Scientist: The starting design is a 91-residue minibinder against a bacterial acylphosphatase. How does it sit?

Target: MKRAHIWVSGKVQGVFYRATAKEIAKRLRLKGWVRNLPDGRVEIVAEGDEDALRAFVDWCWEGPPLARVEDVKVVWEEATGEFDDFYVRY

Starting design: MGTLTVNDETVIVPAATARELHRVADENRRPDTEVAFMVDVDSKGRVAVAVSIEDLNTGKFSYKAFNVTPEDYGPENAEDYEALKRFAATR

A model of the two together, with the target as the first chain:
Amino acid sequence: MKRAHIWVSGKVQGVFYRATAKEIAKRLRLKGWVRNLPDGRVEIVAEGDEDALRAFVDWCWEGPPLARVEDVKVVWEEATGEFDDFYVRY
Amino acid sequence: MGTLTVNDETVIVPAATARELHRVADENRRPDTEVAFMVDVDSKGRVAVAVSIEDLNTGKFSYKAFNVTPEDYGPENAEDYEALKRFAATR
């Protein structure tokens, strides 16, 4: 089990990125959270199977249809196991 | 006004918006789809609501979306608009 800390830049707020990310993460059995940052980015922490996390990062570059993703920064960390669901936070 | 259920919570939206989103949801609800209502807000505080349809065979999403404004709610329903905006920021 691994952990990815992710920052997504571009036209990524107001385009249902967070809600769609939550549905994708649930399909991939990932736990963690997603939120909008004041600077216009989306921030994600996700824990789970390494192959699932890599697929999730690939999706982050695509985003929902209305998004225009310009950058995805990923920091790989050791999983904490602290999450029991995937949710949107603020 | 009308309602949507988003993440098992009820939000208040303009009646015409609710009717169209429910119509699209009903037309697209099939065993091979996942239909959900969604809300979002951008960095400028602009609020949008949508129905999403996920094709469970491909993982692809499609959306029907509407912006909502304080004017759509009027002064009598201003608290409902503000509640939706807070919900969008945290959900």
């Amino acid at each position: 089990m691994k952990r990815a800390h992710i920052w997504v830049s571009g036209k990524v707020q107001g385009v249902f990125y967070r809600a769609t990310a939550k549905e994708i993460a649930k399909r991939l059995r990932l736990k963690g959270w997603v939120r909008n940052l004041p600077d216009g980015r989306v921030e994600i922490v996700a824990e789970g199977d390494e192959d699932a996390l890599r697929a999730f990062v690939d999706w982050c570059w695509e985003g929902p249809p209305l998004a225009r993703v310009e950058d995805v920064k990923v920091v790989w960390e050791e999983a904490t196991g602290e999450f029991d669901d995937f949710y949107v936070r603020y | 006004m009308g309602t949507l259920t988003v993440n098992d919570e009820t939000v208040i939206v303009p009646a015409a918006t609710a009717r169209e989103l429910h119509r699209v949801a009903d037309e697209n609800r099939r065993p091979d789809t996942e239909v959900a209502f969604m809300v979002d807000v951008d960095s400028k505080g602009r609020v949008a609501v949508a129905v999403s349809i996920e094709d469970l065979n491909t993982g692809k999403f499609s959306y029907k979306a509407f912006n909502v404004t304080p004017e759509d709610y009027g002064p009598e329903n201003a608290e409902d608009y503000e509640a939706l905006k807070r919900f969008a920021a945290t959900r």

Colleague: The structures and outcomes here are all computed, so experiments might show something different. The binder lays its sheet over the target's F16, touching it with M38, A48, A50, Y63 and A65. Binder D40 hydrogen-bonds to the backbone of target G14, V15 and F16 and forms a salt bridge with R18. Along the target's helix, binder F61 rests against T20, E23 and I24, while binder E34 and E54 pair with R27.

Scientist: Is it correct that D40Q with E54W outperforms the starting design?

Colleague: No, it is predicted to underperform badly. Both edits remove acids that pair with target arginines, D40 with R18 and E54 with R27. The variant has no reliable placement, so its new contacts are unknown.

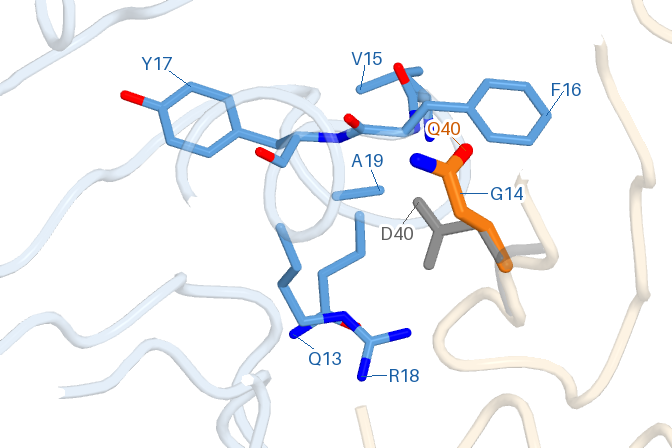
D40Q is overlaid on the earlier pose by target residues Q13 to A19, with the old side chain gray, the new one orange and the target's residues blue. The close-ups each come from a single predicted structure, whose polar contacts are dashed; the text goes by what most predictions agree on, which may be fewer bonds.

Scientist: Should A48V with T90M bind worse than the running best?

Colleague: Yes, it is predicted to bind worse. V48 still meets target F16, and M90 target Y90, but binder A65 loses F16 and contacts with the target's helix slip. The larger side chains may disturb the seating.

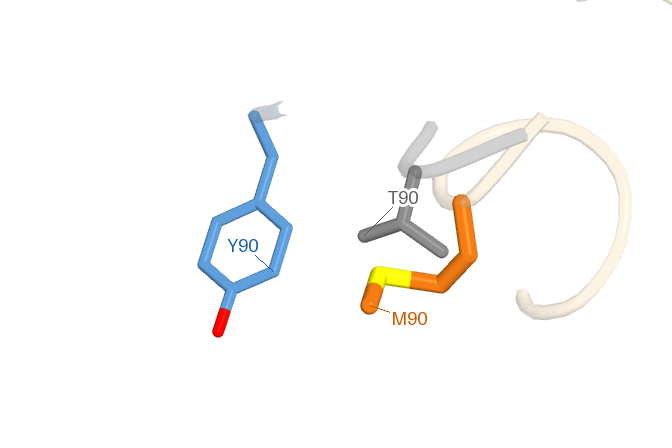
Binder edit T90M is shown beside target Y90.

Scientist: Describe the change in predicted affinity from E54R.

Colleague: It holds steady. On strand 4, a salt bridge to target R27 gives way to neighboring positive charges, and binder E34 loses its bridge too. Those pairings apparently contribute little.

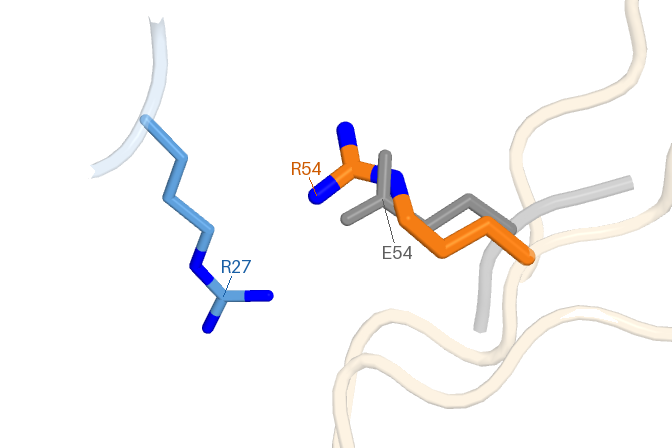
E54R is shown beside target R27.

Scientist: Is D40K with V41W an upgrade?

Colleague: No, it's a large predicted downgrade, with no dependable pose. Lysine puts a positive charge where aspartate accepts backbone hydrogen bonds beside target R18. Tryptophan adds bulk where the binder's backbone bonds to target N36. Either could hurt.

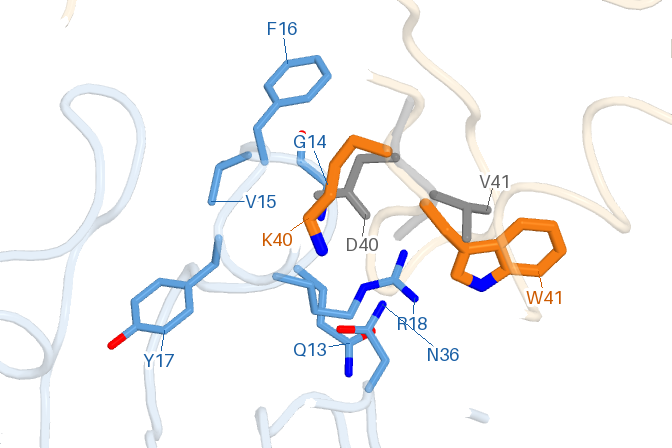
D40K and V41W are overlaid on the earlier pose near target Q13 to R18 and N36.

Scientist: Sort D40P with E54D: stronger binder, weaker binder or no change.

Colleague: Much weaker, by prediction, and its placement is uncertain. E54D keeps the charge facing target R27, whereas proline removes the loop-binding carboxylate and may distort strand 3. I suspect the proline, though this round doesn't isolate it.

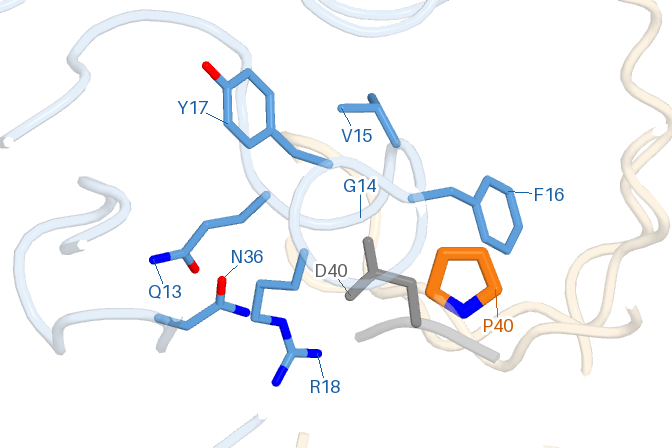
D40P is overlaid on the earlier pose near target Q13 to R18 and N36.

Scientist: Which way does F61L with T90S shift affinity?

Colleague: Downward, in the prediction. F61 lies against the target's helix, but L61 only grazes target T20 and P65, and S90 hardly reaches target Y90. Thinner packing at either site could explain it.

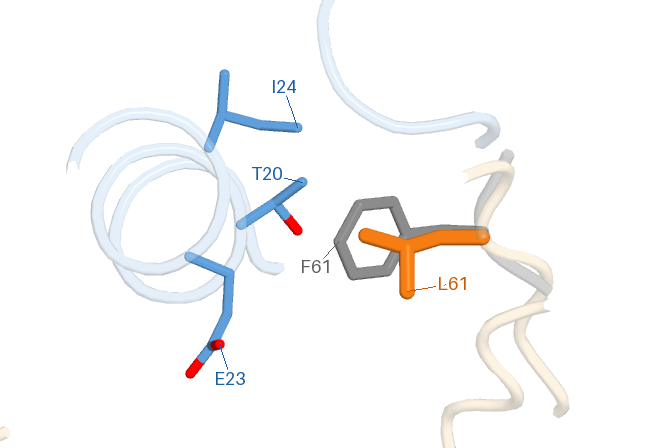
F61L is shown with target T20, E23 and I24.

Scientist: Would it be correct to say D42S with E54K beats the running best?

Colleague: No, predicted binding is weaker. S42 keeps the contact with target Q13, and position 54 switches its salt bridge from target R27 to E23. Binder S43 gains contacts while N7, E34 and F61 lose some, leaving no clear cause.

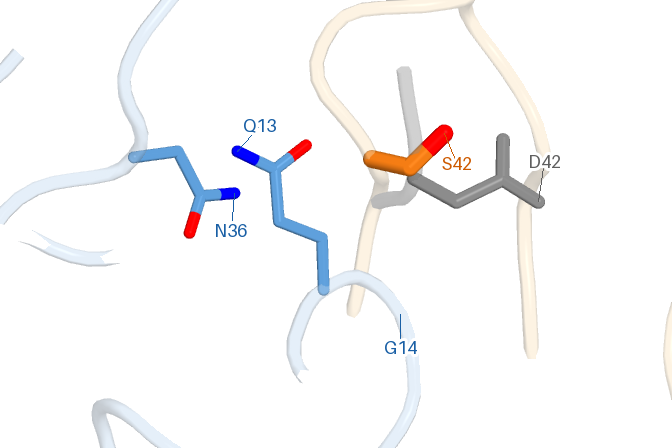
D42S is shown with target Q13, G14 and N36.

Scientist: In deciding what to keep, should we expect D40A with F61I to bind worse?

Colleague: Yes, far worse in the prediction, with no trustworthy pose. Alanine cannot supply D40's side-chain hydrogen bonds or charge, and isoleucine replaces the ring lying against the target's helix.

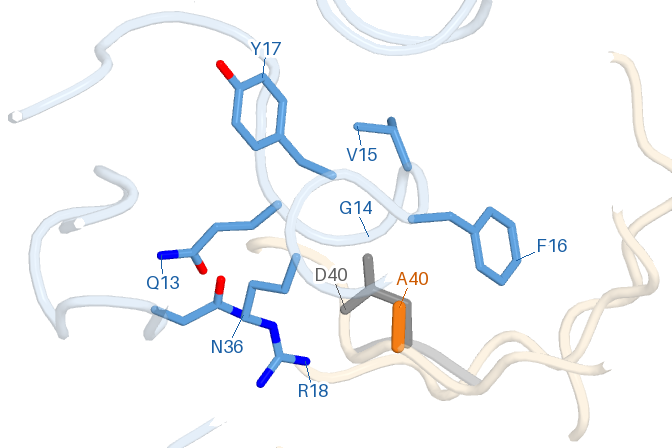
D40A is overlaid on the earlier pose near target Q13 to R18 and N36.

Scientist: What happens to predicted affinity with V39L and A65M?

Colleague: It falls. Position 39 only brushes target F16 either way. On strand 5, M65 keeps F16 and adds target L66, while binder F61 loses target E23. The extra bulk may fit poorly despite the added contact.

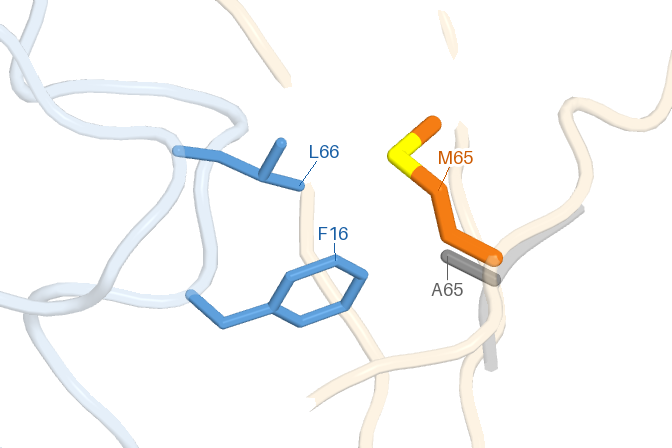
A65M is shown with target F16 and L66.

Scientist: Is R91Q an upgrade over the running best?

Colleague: Yes, it's a predicted upgrade and becomes the running best. The binder's terminal arginine just skims target V88, and glutamine also skims R18 and A19. Removing a positive charge near target R18 may help, but the contacts don't settle it, especially as binder F61 loses target E23 and I24.

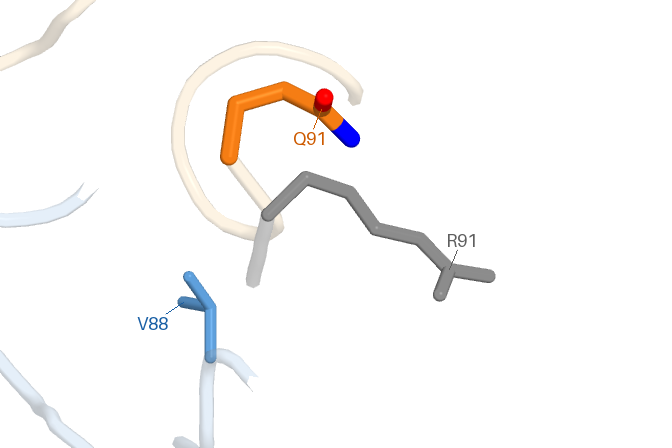
R91Q is shown beside target V88.

Scientist: Where does V39A with E54R belong: stronger, weaker or unchanged?

Colleague: Stronger, as modelled, so both join R91Q in the running best. A39 remains marginal to target F16, and R54 leans on target R27 despite their like charges. Binder S43 gains a hydrogen bond to target Q13, and Q91 a backbone bond to target A19. Since E54R alone is neutral on the starting design, the smaller residue 39 may be improving the seating, but that is an inference.

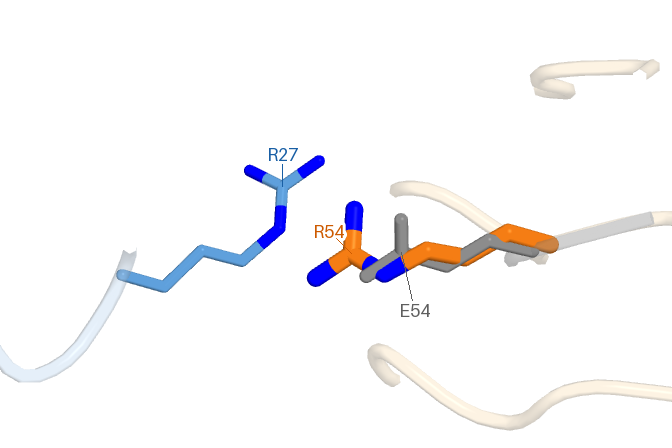
E54R is shown with target R27.

Scientist: Predict the direction for D40L with V41S.

Colleague: Sharply downward for computed affinity, and the binder sits differently. L40 touches target F16 and A19 but loses the loop hydrogen bonds and the bridge to R18. Position 41 loses its backbone bond to target N36. Greasy contact seems a poor substitute for that polar network.

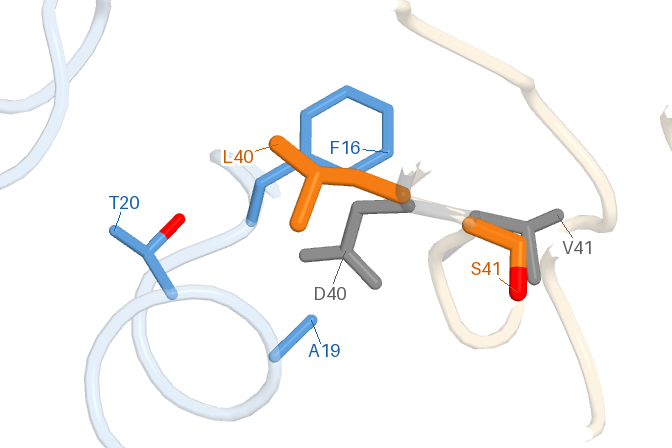
D40L and V41S are shown near target F16, A19 and T20, with the old binder overlaid on the new pose.

Scientist: Is it correct that A39F with A65M outperforms the running best?

Colleague: No, it is predicted to fall far short. F39 still scarcely meets target F16, M65 again adds target L66, and binder Q91 loses its bond to target A19. Both rounds with A65M also enlarge residue 39, so crowding is plausible but can't be assigned to either.

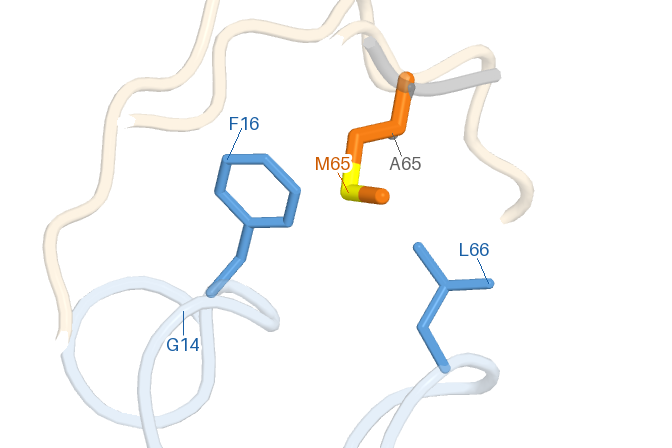
A65M is shown with target G14, F16 and L66.

Scientist: Should F61V with A88L bind worse?

Colleague: Yes, predicted binding is much worse. F61 now rests on target T20 and P65, whereas valine hardly reaches P65. In helix 2, binder positions 88 and 89 lose their backbone hydrogen bonds to target R18, perhaps because leucine displaces the helix end.

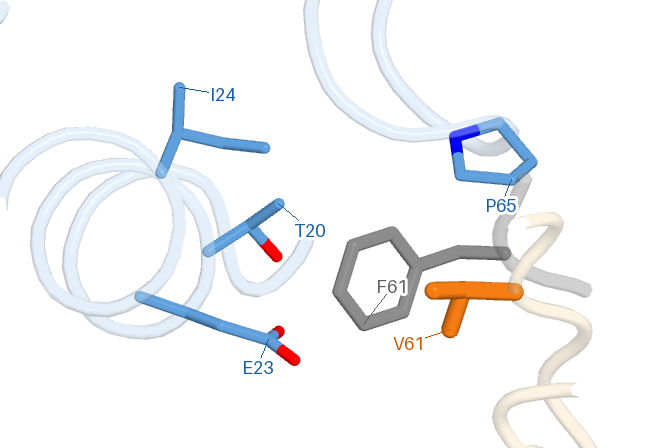
F61V is shown with target T20, E23, I24 and P65.

Scientist: Describe how predicted affinity responds to E34K with R54Y.

Colleague: It stays about level, so neither is kept. K34 ends the closeness of like charges at target E23, and Y54 lies against target R27 without repelling it. Lost hydrogen bonds from binder S43 and Q91 may offset any relief.

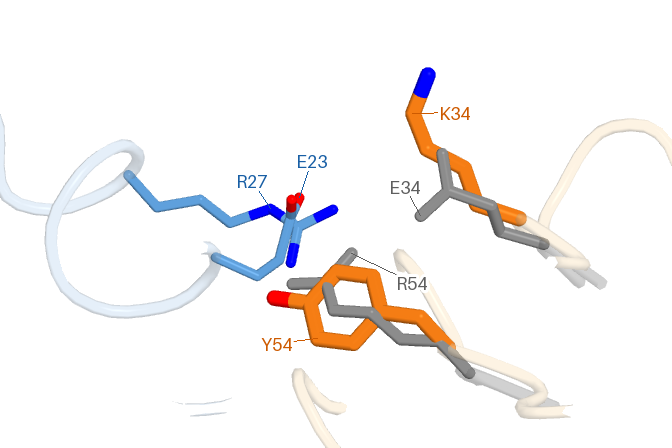
R54Y and E34K are shown with target E23 and R27.

Scientist: Is V41D with D42L an upgrade?

Colleague: No, it's a steep predicted downgrade. D41 pairs with target R18 but gives up the backbone bond to N36, and position 42 moves from target Q13 to G14. Binder S43 loses target Q13 and P38, suggesting that a new salt bridge can't repay dislodging this stretch.

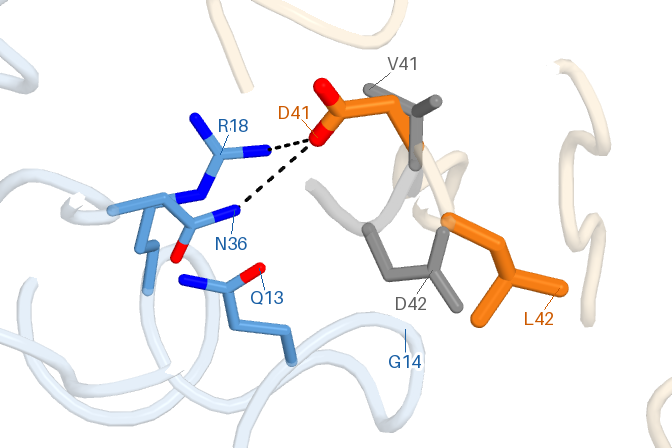
V41D and D42L are shown with target Q13, G14, R18 and N36.

Scientist: Sort E34L with F61M as stronger, weaker or no change.

Colleague: No change is predicted, and the running best stays. L34 removes an acid near target E23 but finds no lasting partner. M61 only grazes target P65 where the ring meets T20 and P65, so that ring may be dispensable, unless the edits offset each other.

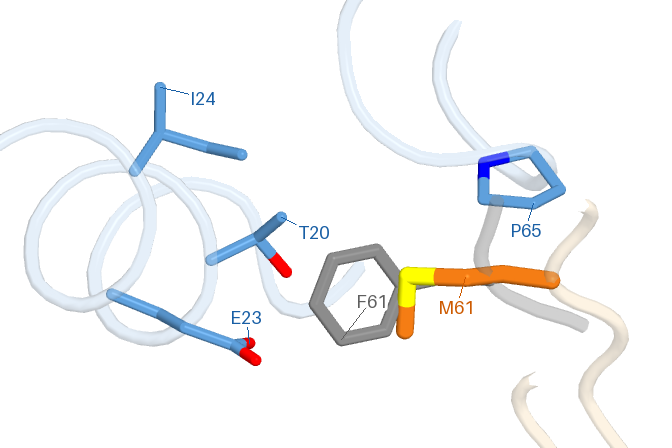
F61M is shown with target T20, E23, I24 and P65.

Scientist: In which direction does F61L with Y63M move affinity?

Colleague: Upward, by prediction, making this the running best. L61 keeps target P65 but leaves T20. M63 gives up tyrosine's hydrogen bond to target T20 and contact with P64, retains F16 and P65, and adds L66. Flexible methionine may suit this hydrophobic patch, though the edits aren't separated.

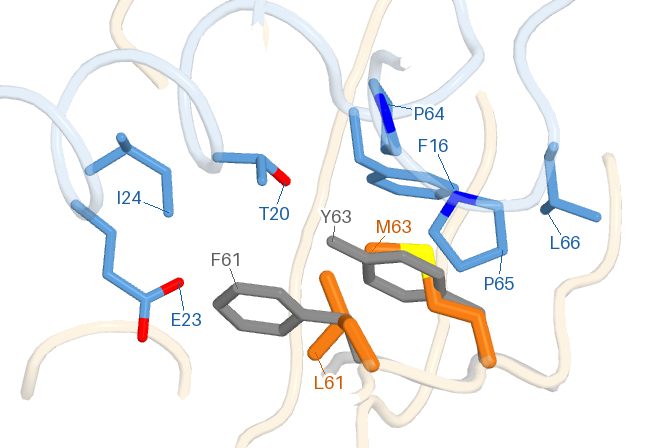
Y63M and F61L are shown with target F16, T20, P64, P65 and L66.

Scientist: Which design is best overall?

Colleague: The one carrying V39A, E54R, F61L, Y63M and R91Q. It has a confidently modelled interface and is predicted to bind far better than the start.

Its sequence is: MGTLTVNDETVIVPAATARELHRVADENRRPDTEVAFMADVDSKGRVAVAVSIRDLNTGKLSMKAFNVTPEDYGPENAEDYEALKRFAATQ

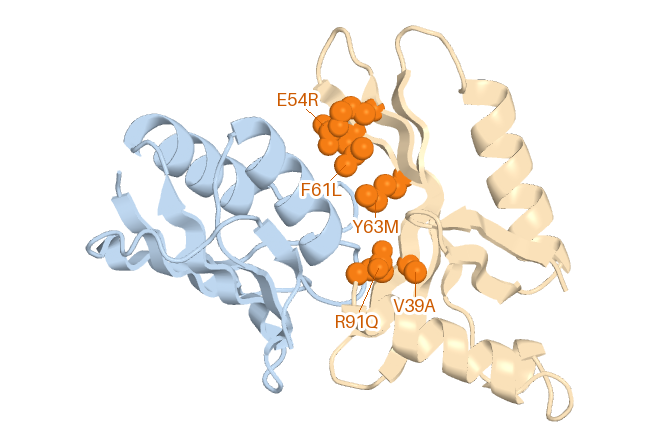
The whole final complex shows the target pale blue, the binder pale orange and side chains that differ from the start as orange spheres.

Scientist: What does this target want from a binder?

Colleague: The predictions favor aspartate at binder position 40, facing the target's G14 to F16 backbone and R18. Every variant replacing it fares far worse, though each carries another edit too. They also favor preserving backbone hydrogen bonds from binder V41 to target N36, S43 to Q13, and A88 and A89 to R18.

Around target F16, P65 and L66, they favor a fitted hydrophobic surface: binder M38, alanines at 48, 50 and 65, and L61 with M63. A small residue at 39 and neutral glutamine at 91 also feature in the best design. Positions 34 and 54 seem tolerant, with little reward for salt bridges. The changes to avoid are those that remove the central acid, disturb positions 41 to 43, or add bulk at 39, 48, 65 or 88, bearing in mind that these warnings come from paired edits.